Side-chain substitutions in a nanobody against a BrnT family toxin

The target is a bacterial BrnT family toxin, with this sequence: MPDLRRSERLPWARPMLDNADAMEVLDWDFKEGDGIVKTYVWLKDFDYLMVLKKYPDGRRRLITSFWVEYQNTRRKLEKKYDRRIR

The starting binder is this nanobody, numbered sequentially like the target: QVQLVESGGGLVQTGDSLRLSCAASGRTDGIAIMGWFRQAPGKERELVAAISTEDGTPYYADFAKGRFTISRDNAKNMLYLRMSSLKPEDTAVYYCAAISFRIENGQRTIKGYWGQGTQVTVSS

Modelled complex:
């Protein structure tokens, strides 16, 4: 099982924060049970989630966004990430 | 590219208030979230407060609740942190941060940016 707490780091141009400079972000596409494809963007350093509808042409529309406050929500997000469209 | 420039730090006394400012410039239309982090010498960086650019909802770390207020002026691309009832424990370098999220030709691009930091020193 991948350790989702070790997200891929974004490149940084900030010299003063070398060992703490990367923000942890998980982003993935996921096909819901109703067939709708969504793009999830989980900004883990902020613990903020954006969920967007993905259209076949690649456009996205924001559905919801919120602060991830509860461990149950984190577990659900981790399960979706594990089953993401690769 | 996004540039972030902080200002407003300084030396203050316990109980004082201070307002930090962060000016964002460049391709700012994709910024999804902005926030303030702080780092004291020998300590790890920690989130202080953040604000969603989508709906303006703020988030505060427990130590900041009731004492600090984050706000944003969209027209000026400015982020603020008003700090009140300052304590010596608040002594740190404060960093403005932003994440941009863009969809271009069906491809998503996520980038993070940091300001240079501004020192806040709270004396007893």
């Amino acid at each position: 099982m991948p350790d989702l707490r070790r997200s891929e780091r974004l490149p940084w141009a900030r010299p003063m924060l070398d060992n703490a400079d990367a923000m942890e972000v998980l982003d993935w596409d996921f096909k819901e049970g109703d067939g709708i494809v969504k793009t999830y963007v989980w900004l883990k350093d902020f613990d903020y989630l954006m969920v967007l509808k993905k259209y076949p042409d690649g456009r996205r529309r924001l559905i919801t966004s919120f602060w991830v406050e509860y461990q149950n929500t984190r577990r659900k997000l981790e399960k979706k990430y594990d089953r993401r469209i690769r | 590219q996004v540039q972030l420039v902080e200002s407003g730090g300084g030396l203050v006394q316990t109980g004082d208030s201070l307002r930090l400012s962060c000016a964002a410039s460049g391709r700012t239309d994709g910024i999804a979230i902005m926030g303030w982090f702080r780092q004291a010498p020998g300590k790890e960086r920690e989130l202080v407060a953040a604000i969603s650019t989508e709906d303006g909802t703020p988030y505060y770390a427990d130590f900041a609740k009731g004492r600090f207020t984050i706000s944003r002026d969209n027209a000026k691309n400015m982020l603020y942190l008003r700090m009140s009832s300052l304590k010596p424990e608040d002594t740190a370098v404060y960093y403005c941060a932003a994440i941009s999220f863009r969809i271009e030709n069906g491809q998503r691009t996520i980038k993070g940016y940091w300001g240079q930091g501004t020192q806040v020193t709270v004396s007893s």

All structures here are computer models, and all binding outcomes are predictions drawn from them rather than measurements.

Next to the starting design, the variant with Ser52Leu in CDR2 and Gly106Tyr in CDR3 is predicted to bind better. Leu52 gives up serine's hydrogen bond to target Tyr48 but lies against both that ring and target Trp67, a natural setting for a hydrophobic side chain. Tyr106 rests on target Gly58 and Arg59, replacing glycine's backbone hydrogen bond to target Arg60. The binder also shifts, so neither substitution can take sole credit. Both are kept, and this variant becomes the current lead.

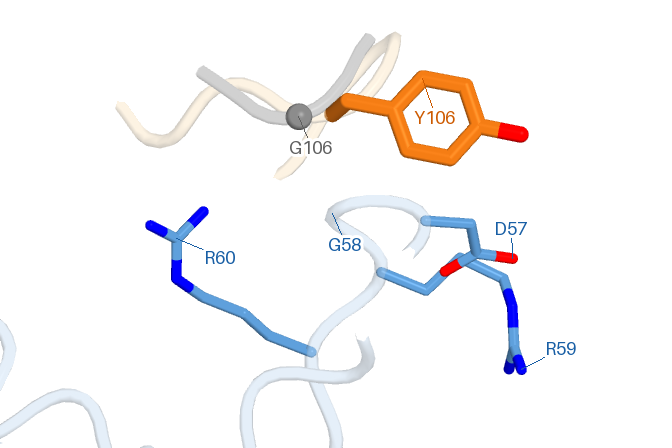
Gly106Tyr beside target Asp57, Gly58, Arg59 and Arg60, with the old residue in gray, the new one in orange and the target's residues in blue. Only one of the repeated predictions is pictured each time, with dashes for its possible hydrogen bonds; the text goes by what most predictions agree on, which may be fewer bonds.

The Tyr59His variant, in CDR2, shows essentially no change in predicted affinity. Histidine touches target Trp67 and Glu69 just as tyrosine does, so in this pose either ring seems to serve. The lead is unchanged.

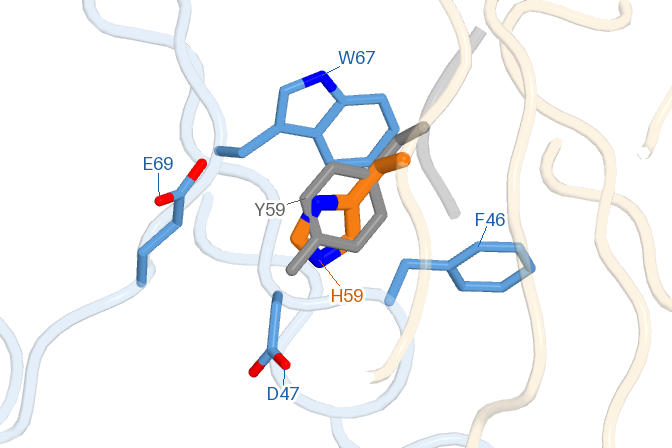
Tyr59His with target Phe46, Asp47, Trp67 and Glu69.

Combining Ile33Thr and Gly35Ile in CDR1 makes the modelled hold on the target far looser. In the lead, Ile33 sits among the target aromatics Phe46, Tyr48 and Trp67, while Gly35 grazes Phe46. The variant cannot be placed reliably, so its contacts are unknown. A polar hydroxyl among the rings or new bulk in place of glycine could each be responsible, and both are discarded.

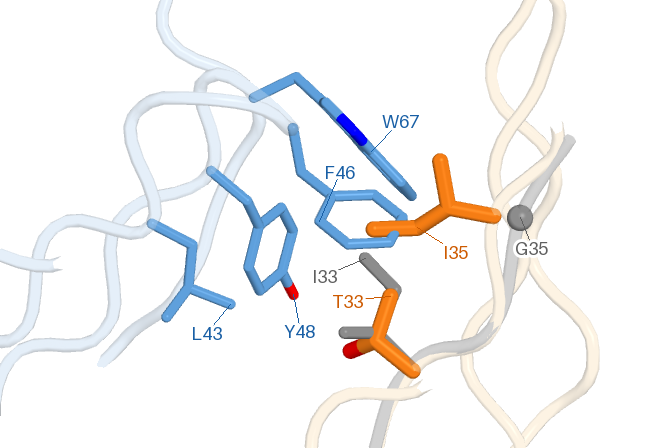
Ile33Thr and Gly35Ile laid onto the earlier design's pose, with target Leu43, Phe46, Tyr48 and Trp67.

With Ile33Val alone, the predicted affinity falls. Valine keeps the contact with target Phe46 but no longer reaches Tyr48 or Trp67. It is hydrophobic and branched like isoleucine, only one carbon smaller, which suggests that this site needs the right reach as well as the right chemistry. Ile33 stays.

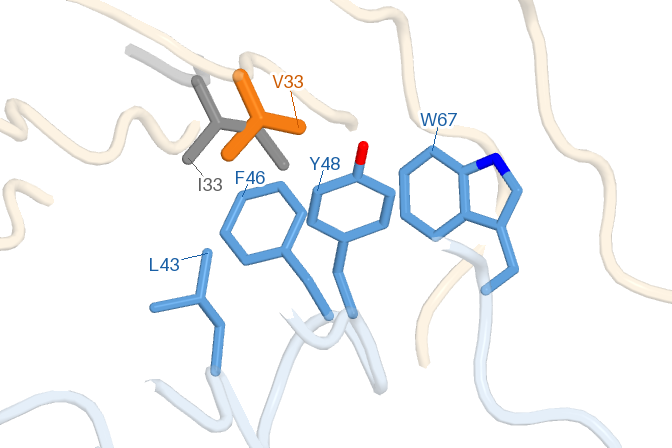
Ile33Val with target Leu43, Phe46, Tyr48 and Trp67.

The modelled interface of Thr57Ser, in CDR2, is likely as good as that of the current lead. Threonine only brushes target Trp67, and serine makes no consistent contact, so the missing methyl group probably contributed little. The substitution is not adopted.

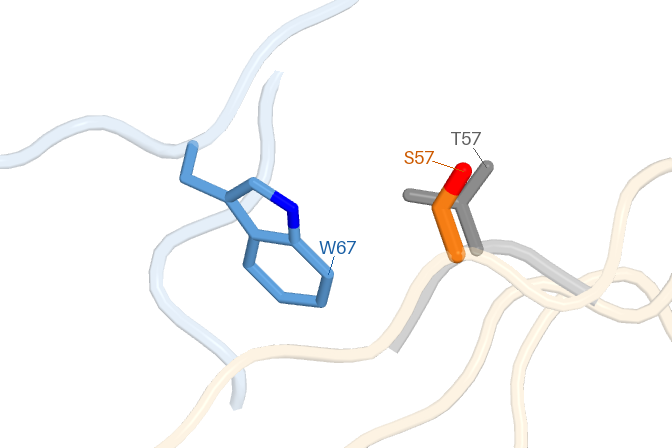
Thr57Ser near target Trp67.

Tyr59His together with Ile103Leu in CDR3 appears beneficial to predicted binding. The binder shifts, and His59 now hydrogen bonds to target Asp47 while staying against Trp67. Leu103 keeps isoleucine's contact with target Leu52 and adds Arg60, although binder Phe101 leaves target Val41. Since histidine alone made no difference, the gain may come from leucine or from a pose that the two permit together. Both enter the lead.

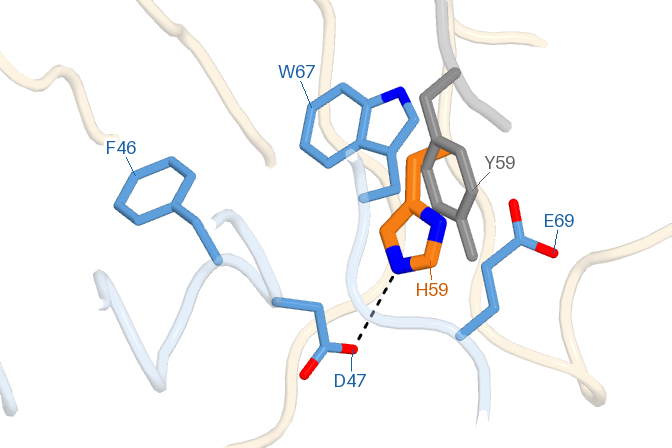
Tyr59His with target Phe46, Asp47, Trp67 and Glu69.

Compared with this lead, the variant carrying Ile51Asp in CDR2 and Leu103Met is predicted to bind worse. Asp51 loses isoleucine's faint contact with target Trp67, and Met103 touches target Arg60 but no longer Leu52. In the shifted pose, binder Tyr106 gains a backbone hydrogen bond to target Arg60 and binder Arg108 a salt bridge to target Asp29. These apparently do not offset the lost hydrophobic contact or the charge at a formerly nonpolar position, and the pair is dropped.

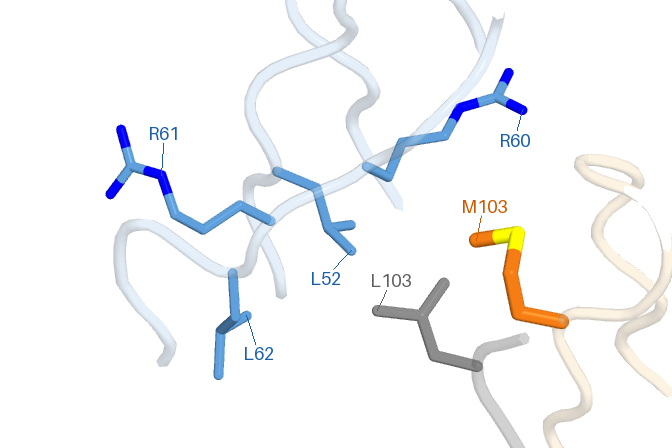
Leu103Met with target Leu52, Arg60, Arg61 and Leu62.

Pro58Met in CDR2 with Ala97Tyr in CDR3 brings a loss in computed affinity. Position 58 stays at the fringe of target Trp67, whereas Tyr97 presses against target Met23 and Phe46, which alanine only grazes. The binder moves, and among other changes its Ile99 leaves target Leu43 and its Leu103 leaves target Arg60. The large ring may gain its own contacts at its neighbours' expense, though removing proline could also matter. Neither is kept.

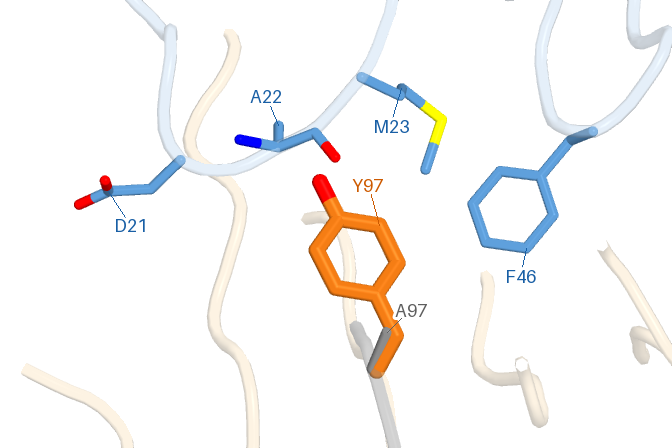
Ala97Tyr with target Asp21, Ala22, Met23 and Phe46, the old binder laid onto the new pose.

Met34Phe in CDR1 with Ile110Val in CDR3 leaves the modelled grip neither tighter nor looser. Position 34 is hardly in contact with target Phe46 either way. Valine draws back from target Val25 and Val41, where isoleucine rests, suggesting that this hydrophobic contact is a minor one. The lead stands.

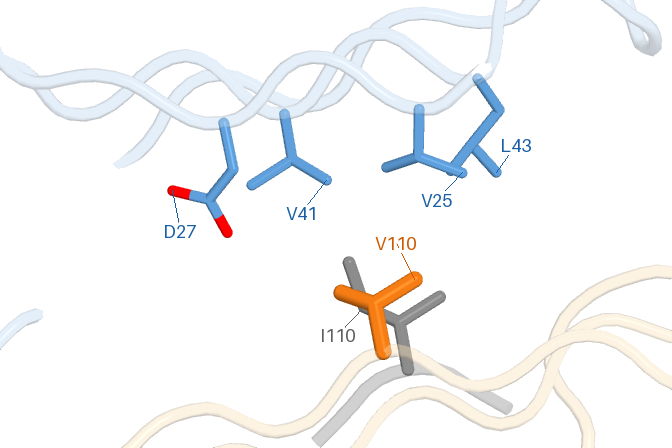
Ile110Val with target Val25, Asp27, Val41 and Leu43.

With Tyr106Thr and Ile110Thr, the predicted affinity stays about where it was. Thr106 preserves tyrosine's contact with target Gly58 and adds a backbone hydrogen bond to Arg60. Thr110 keeps target Val25 but loses Val41, and binder Leu103 parts from target Arg60. Small gains and losses may cancel, and the pair is not carried forward.

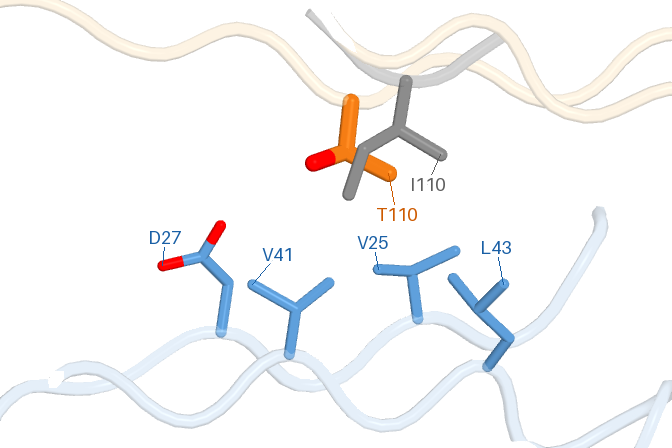
Ile110Thr with target Val25, Asp27, Val41 and Leu43.

The computed interface with Lys111Asn and Tyr113Glu, both in CDR3, is likely on a par with the lead's. Position 111 trades a glancing contact with target Met16 for equally light ones with Trp12 and Ala13, and position 113 only skims target Met23. Despite a shift toward negative charge and two new contacts elsewhere, little changes, plausibly because both side chains are peripheral. The lead keeps its residues.

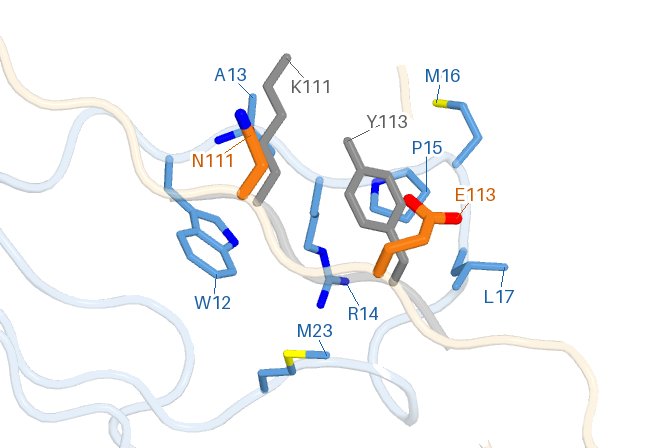
Lys111Asn and Tyr113Glu near target residues Trp12 to Leu17 and Met23.

Ile99Trp with Tyr106Trp, both in CDR3, appears detrimental to predicted binding. Trp99 retains target Met23 and Phe46 but exchanges Leu43 for Val25. Trp106 leaves target Gly58 for Thr39, Val41, Arg60 and Asp27, to which it hydrogen bonds. As the pose shifts, binder Arg108 loses its salt bridge to that aspartate and binder Leu103 loses target Arg60. The two bulky rings seem to displace more useful contacts than they supply, and both are set aside.

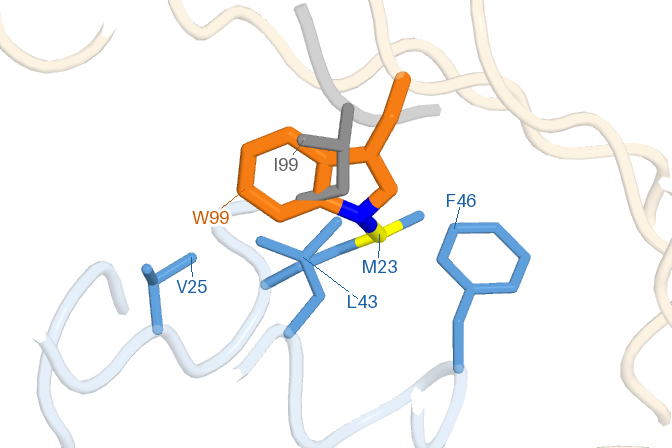
Ile99Trp with target Met23, Val25, Leu43 and Phe46.

The Tyr113Leu variant is expected to bind about as well as the current lead. Leucine, like tyrosine and glutamate before it, scarcely meets target Met23, which supports the view that this position tolerates varied chemistry. Tyr113 is retained.

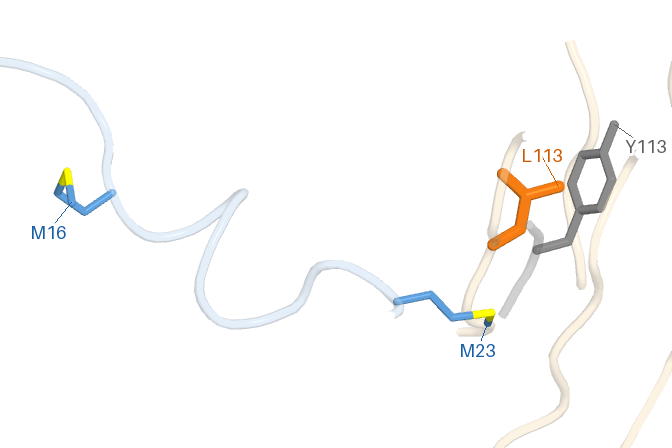
Tyr113Leu near target Met16 and Met23.

Ala98Phe, in CDR3, gives a gain in predicted affinity. Its own contacts do not explain this, since phenylalanine, like alanine, only grazes target Met23 and Phe46. The pose shifts, however, bringing binder Phe101 onto target Leu43, Leu103 onto target Met50 and Asn105 onto target Arg59. Meanwhile binder Leu52 leaves target Tyr48 and Trp67, and Leu103 leaves target Arg60. The ring may act indirectly by repositioning CDR3, and it joins the lead.

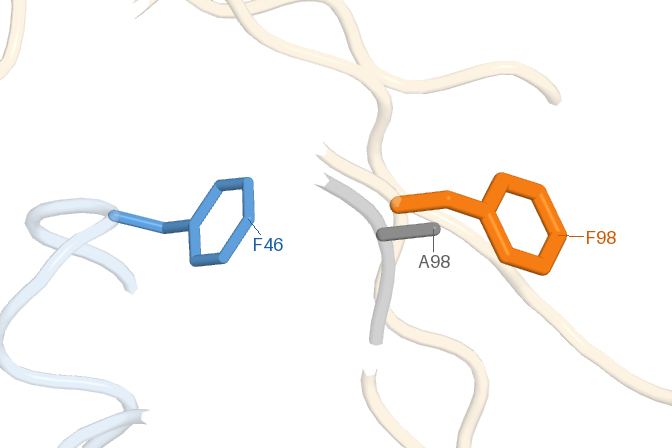
Ala98Phe near target Phe46.

Introducing Thr57Pro and Pro58Tyr in CDR2 loosens the modelled hold on the target. Both positions remain marginal to target Trp67, but the binder shifts and its framework Leu47 and His59 both lose target Asp47, including the histidine's hydrogen bond. Moving a proline by one position changes which backbone shapes are available, which could explain a loss further along the chain. The pair is rejected.

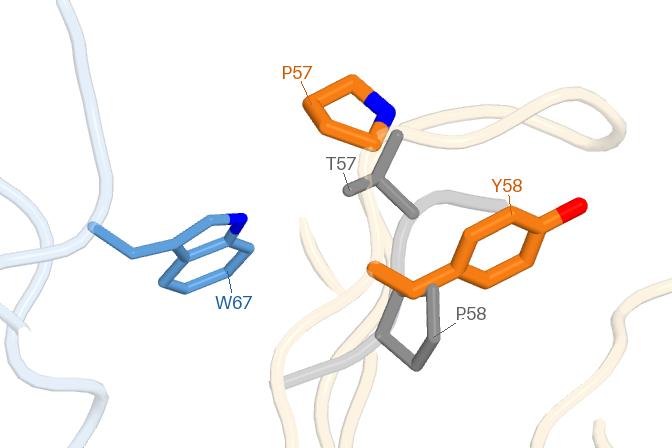
Thr57Pro and Pro58Tyr near target Trp67.

With Phe101Tyr and Arg108Lys in CDR3, the computed affinity is about the same. Of phenylalanine's target partners, Leu43, Tyr48 and Met50, tyrosine keeps only Met50. Lys108 maintains the salt bridge to target Asp27, touches Trp12 and hydrogen bonds to the backbone of Glu8, and arginine's close approach to the like-charged target Arg60 is gone. One substitution may be compensating for the other, and neither is adopted.

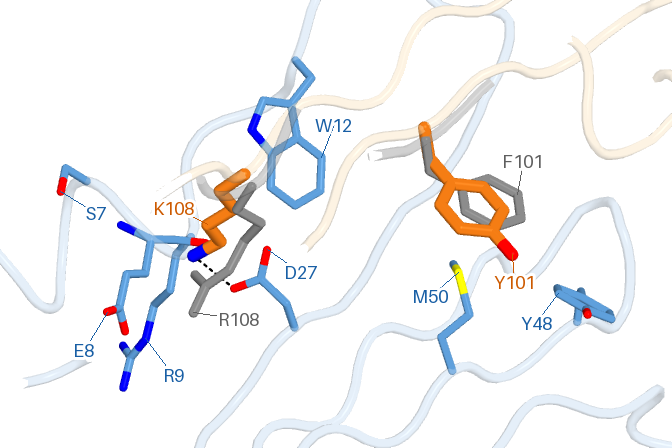
Arg108Lys and Phe101Tyr with target Glu8, Trp12, Asp27, Tyr48 and Met50.

The modelled interface with Ile33Phe and Tyr106Thr is likely far worse than the current lead's. Phe33 stays with target Tyr48 but abandons Phe46 and Trp67 for Leu43 and Met50. Thr106 makes no lasting contact, whereas tyrosine in this lead lies along target Asp57, Gly58 and Arg59 and hydrogen bonds to Asp57. The shifted binder also loses its contacts with target Asp47. Threonine was tolerated in an earlier pairing, so suspicion falls on an oversized residue 33, although Tyr106 now has more to lose. Both are discarded.

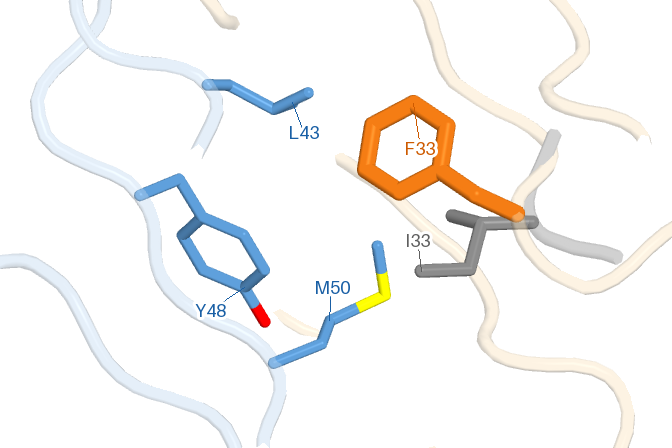
Ile33Phe with target Leu43, Tyr48 and Met50, the old binder laid onto the new pose.

Phe101Trp appears beneficial to predicted binding. Tryptophan meets the same target residues as phenylalanine, Leu43, Tyr48 and Met50, and its broader ring probably covers this hydrophobic patch more fully. Elsewhere binder Arg108 gains target Ala13, while Asn105 loses target Arg59 and Ile110 loses target Val25. The variant becomes the current lead.

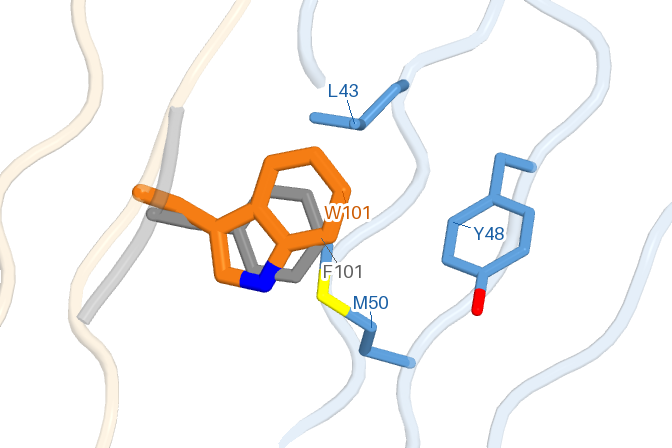
Phe101Trp with target Leu43, Tyr48 and Met50.

Next to that lead, the His59Tyr variant is predicted to bind worse. Tyrosine still touches target Trp67 and Glu69, but the hydrogen bond to Asp47 disappears, and in the shifted pose binder Leu47 also leaves that aspartate. The two rings were interchangeable when neither engaged Asp47, so histidine seems to help only when the pose lets it make this bond. His59 stays.

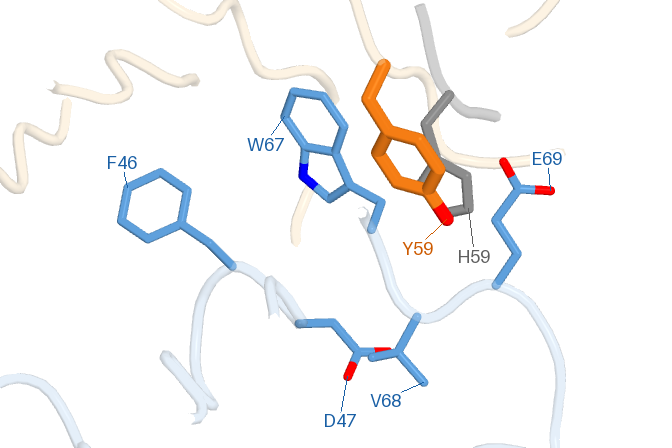
His59Tyr with target Phe46, Asp47, Trp67, Val68 and Glu69.

The best design carries Ser52Leu, Tyr59His, Ala98Phe, Phe101Trp, Ile103Leu and Gly106Tyr. It is confidently modelled and predicted to bind far better than the starting nanobody. Its sequence is: QVQLVESGGGLVQTGDSLRLSCAASGRTDGIAIMGWFRQAPGKERELVAAILTEDGTPHYADFAKGRFTISRDNAKNMLYLRMSSLKPEDTAVYYCAFISWRLENYQRTIKGYWGQGTQVTVSS

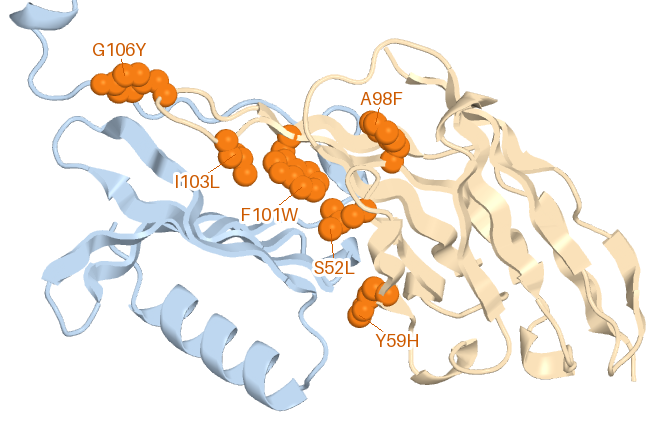
The whole final complex, with the target in pale blue, the binder in pale orange and the side chains that differ from the start as orange spheres.

The predictions favor a binder that closely covers the target's hydrophobic surface around Phe46, Tyr48 and Trp67 and onward to Met23, Leu43 and Met50. Isoleucine at binder position 33 spans the three aromatic rings, and every variant replacing it fares worse. In the final model, binder Leu52 adjoins Tyr48 and Trp67, and binder Phe37, Leu47, Ala97 and Ile99 gather around Phe46. A broad aromatic ring, best of those tried a tryptophan, suits position 101, with leucine at 103 against target Val41 and Met50. Phenylalanine is favored at 98, apparently for its effect on the pose.

Around this core, the models favor a histidine at binder position 59 that can hydrogen bond to target Asp47. Tyr106 lies along the target's Asp57 to Arg59 segment, although its separate contribution is uncertain. Binder positions 34, 110, 111 and 113 accept the substitutions tried with little predicted effect.

The predictions argue against shrinking residue 33 and, less directly because these substitutions came in pairs, against enlarging it or making it polar, adding bulk at 35, placing large rings at 97 or 99, putting a charge at 51 and replacing Pro58. Added bulk is favored where it leaves the binder well seated on the target's aromatic cluster and Asp47.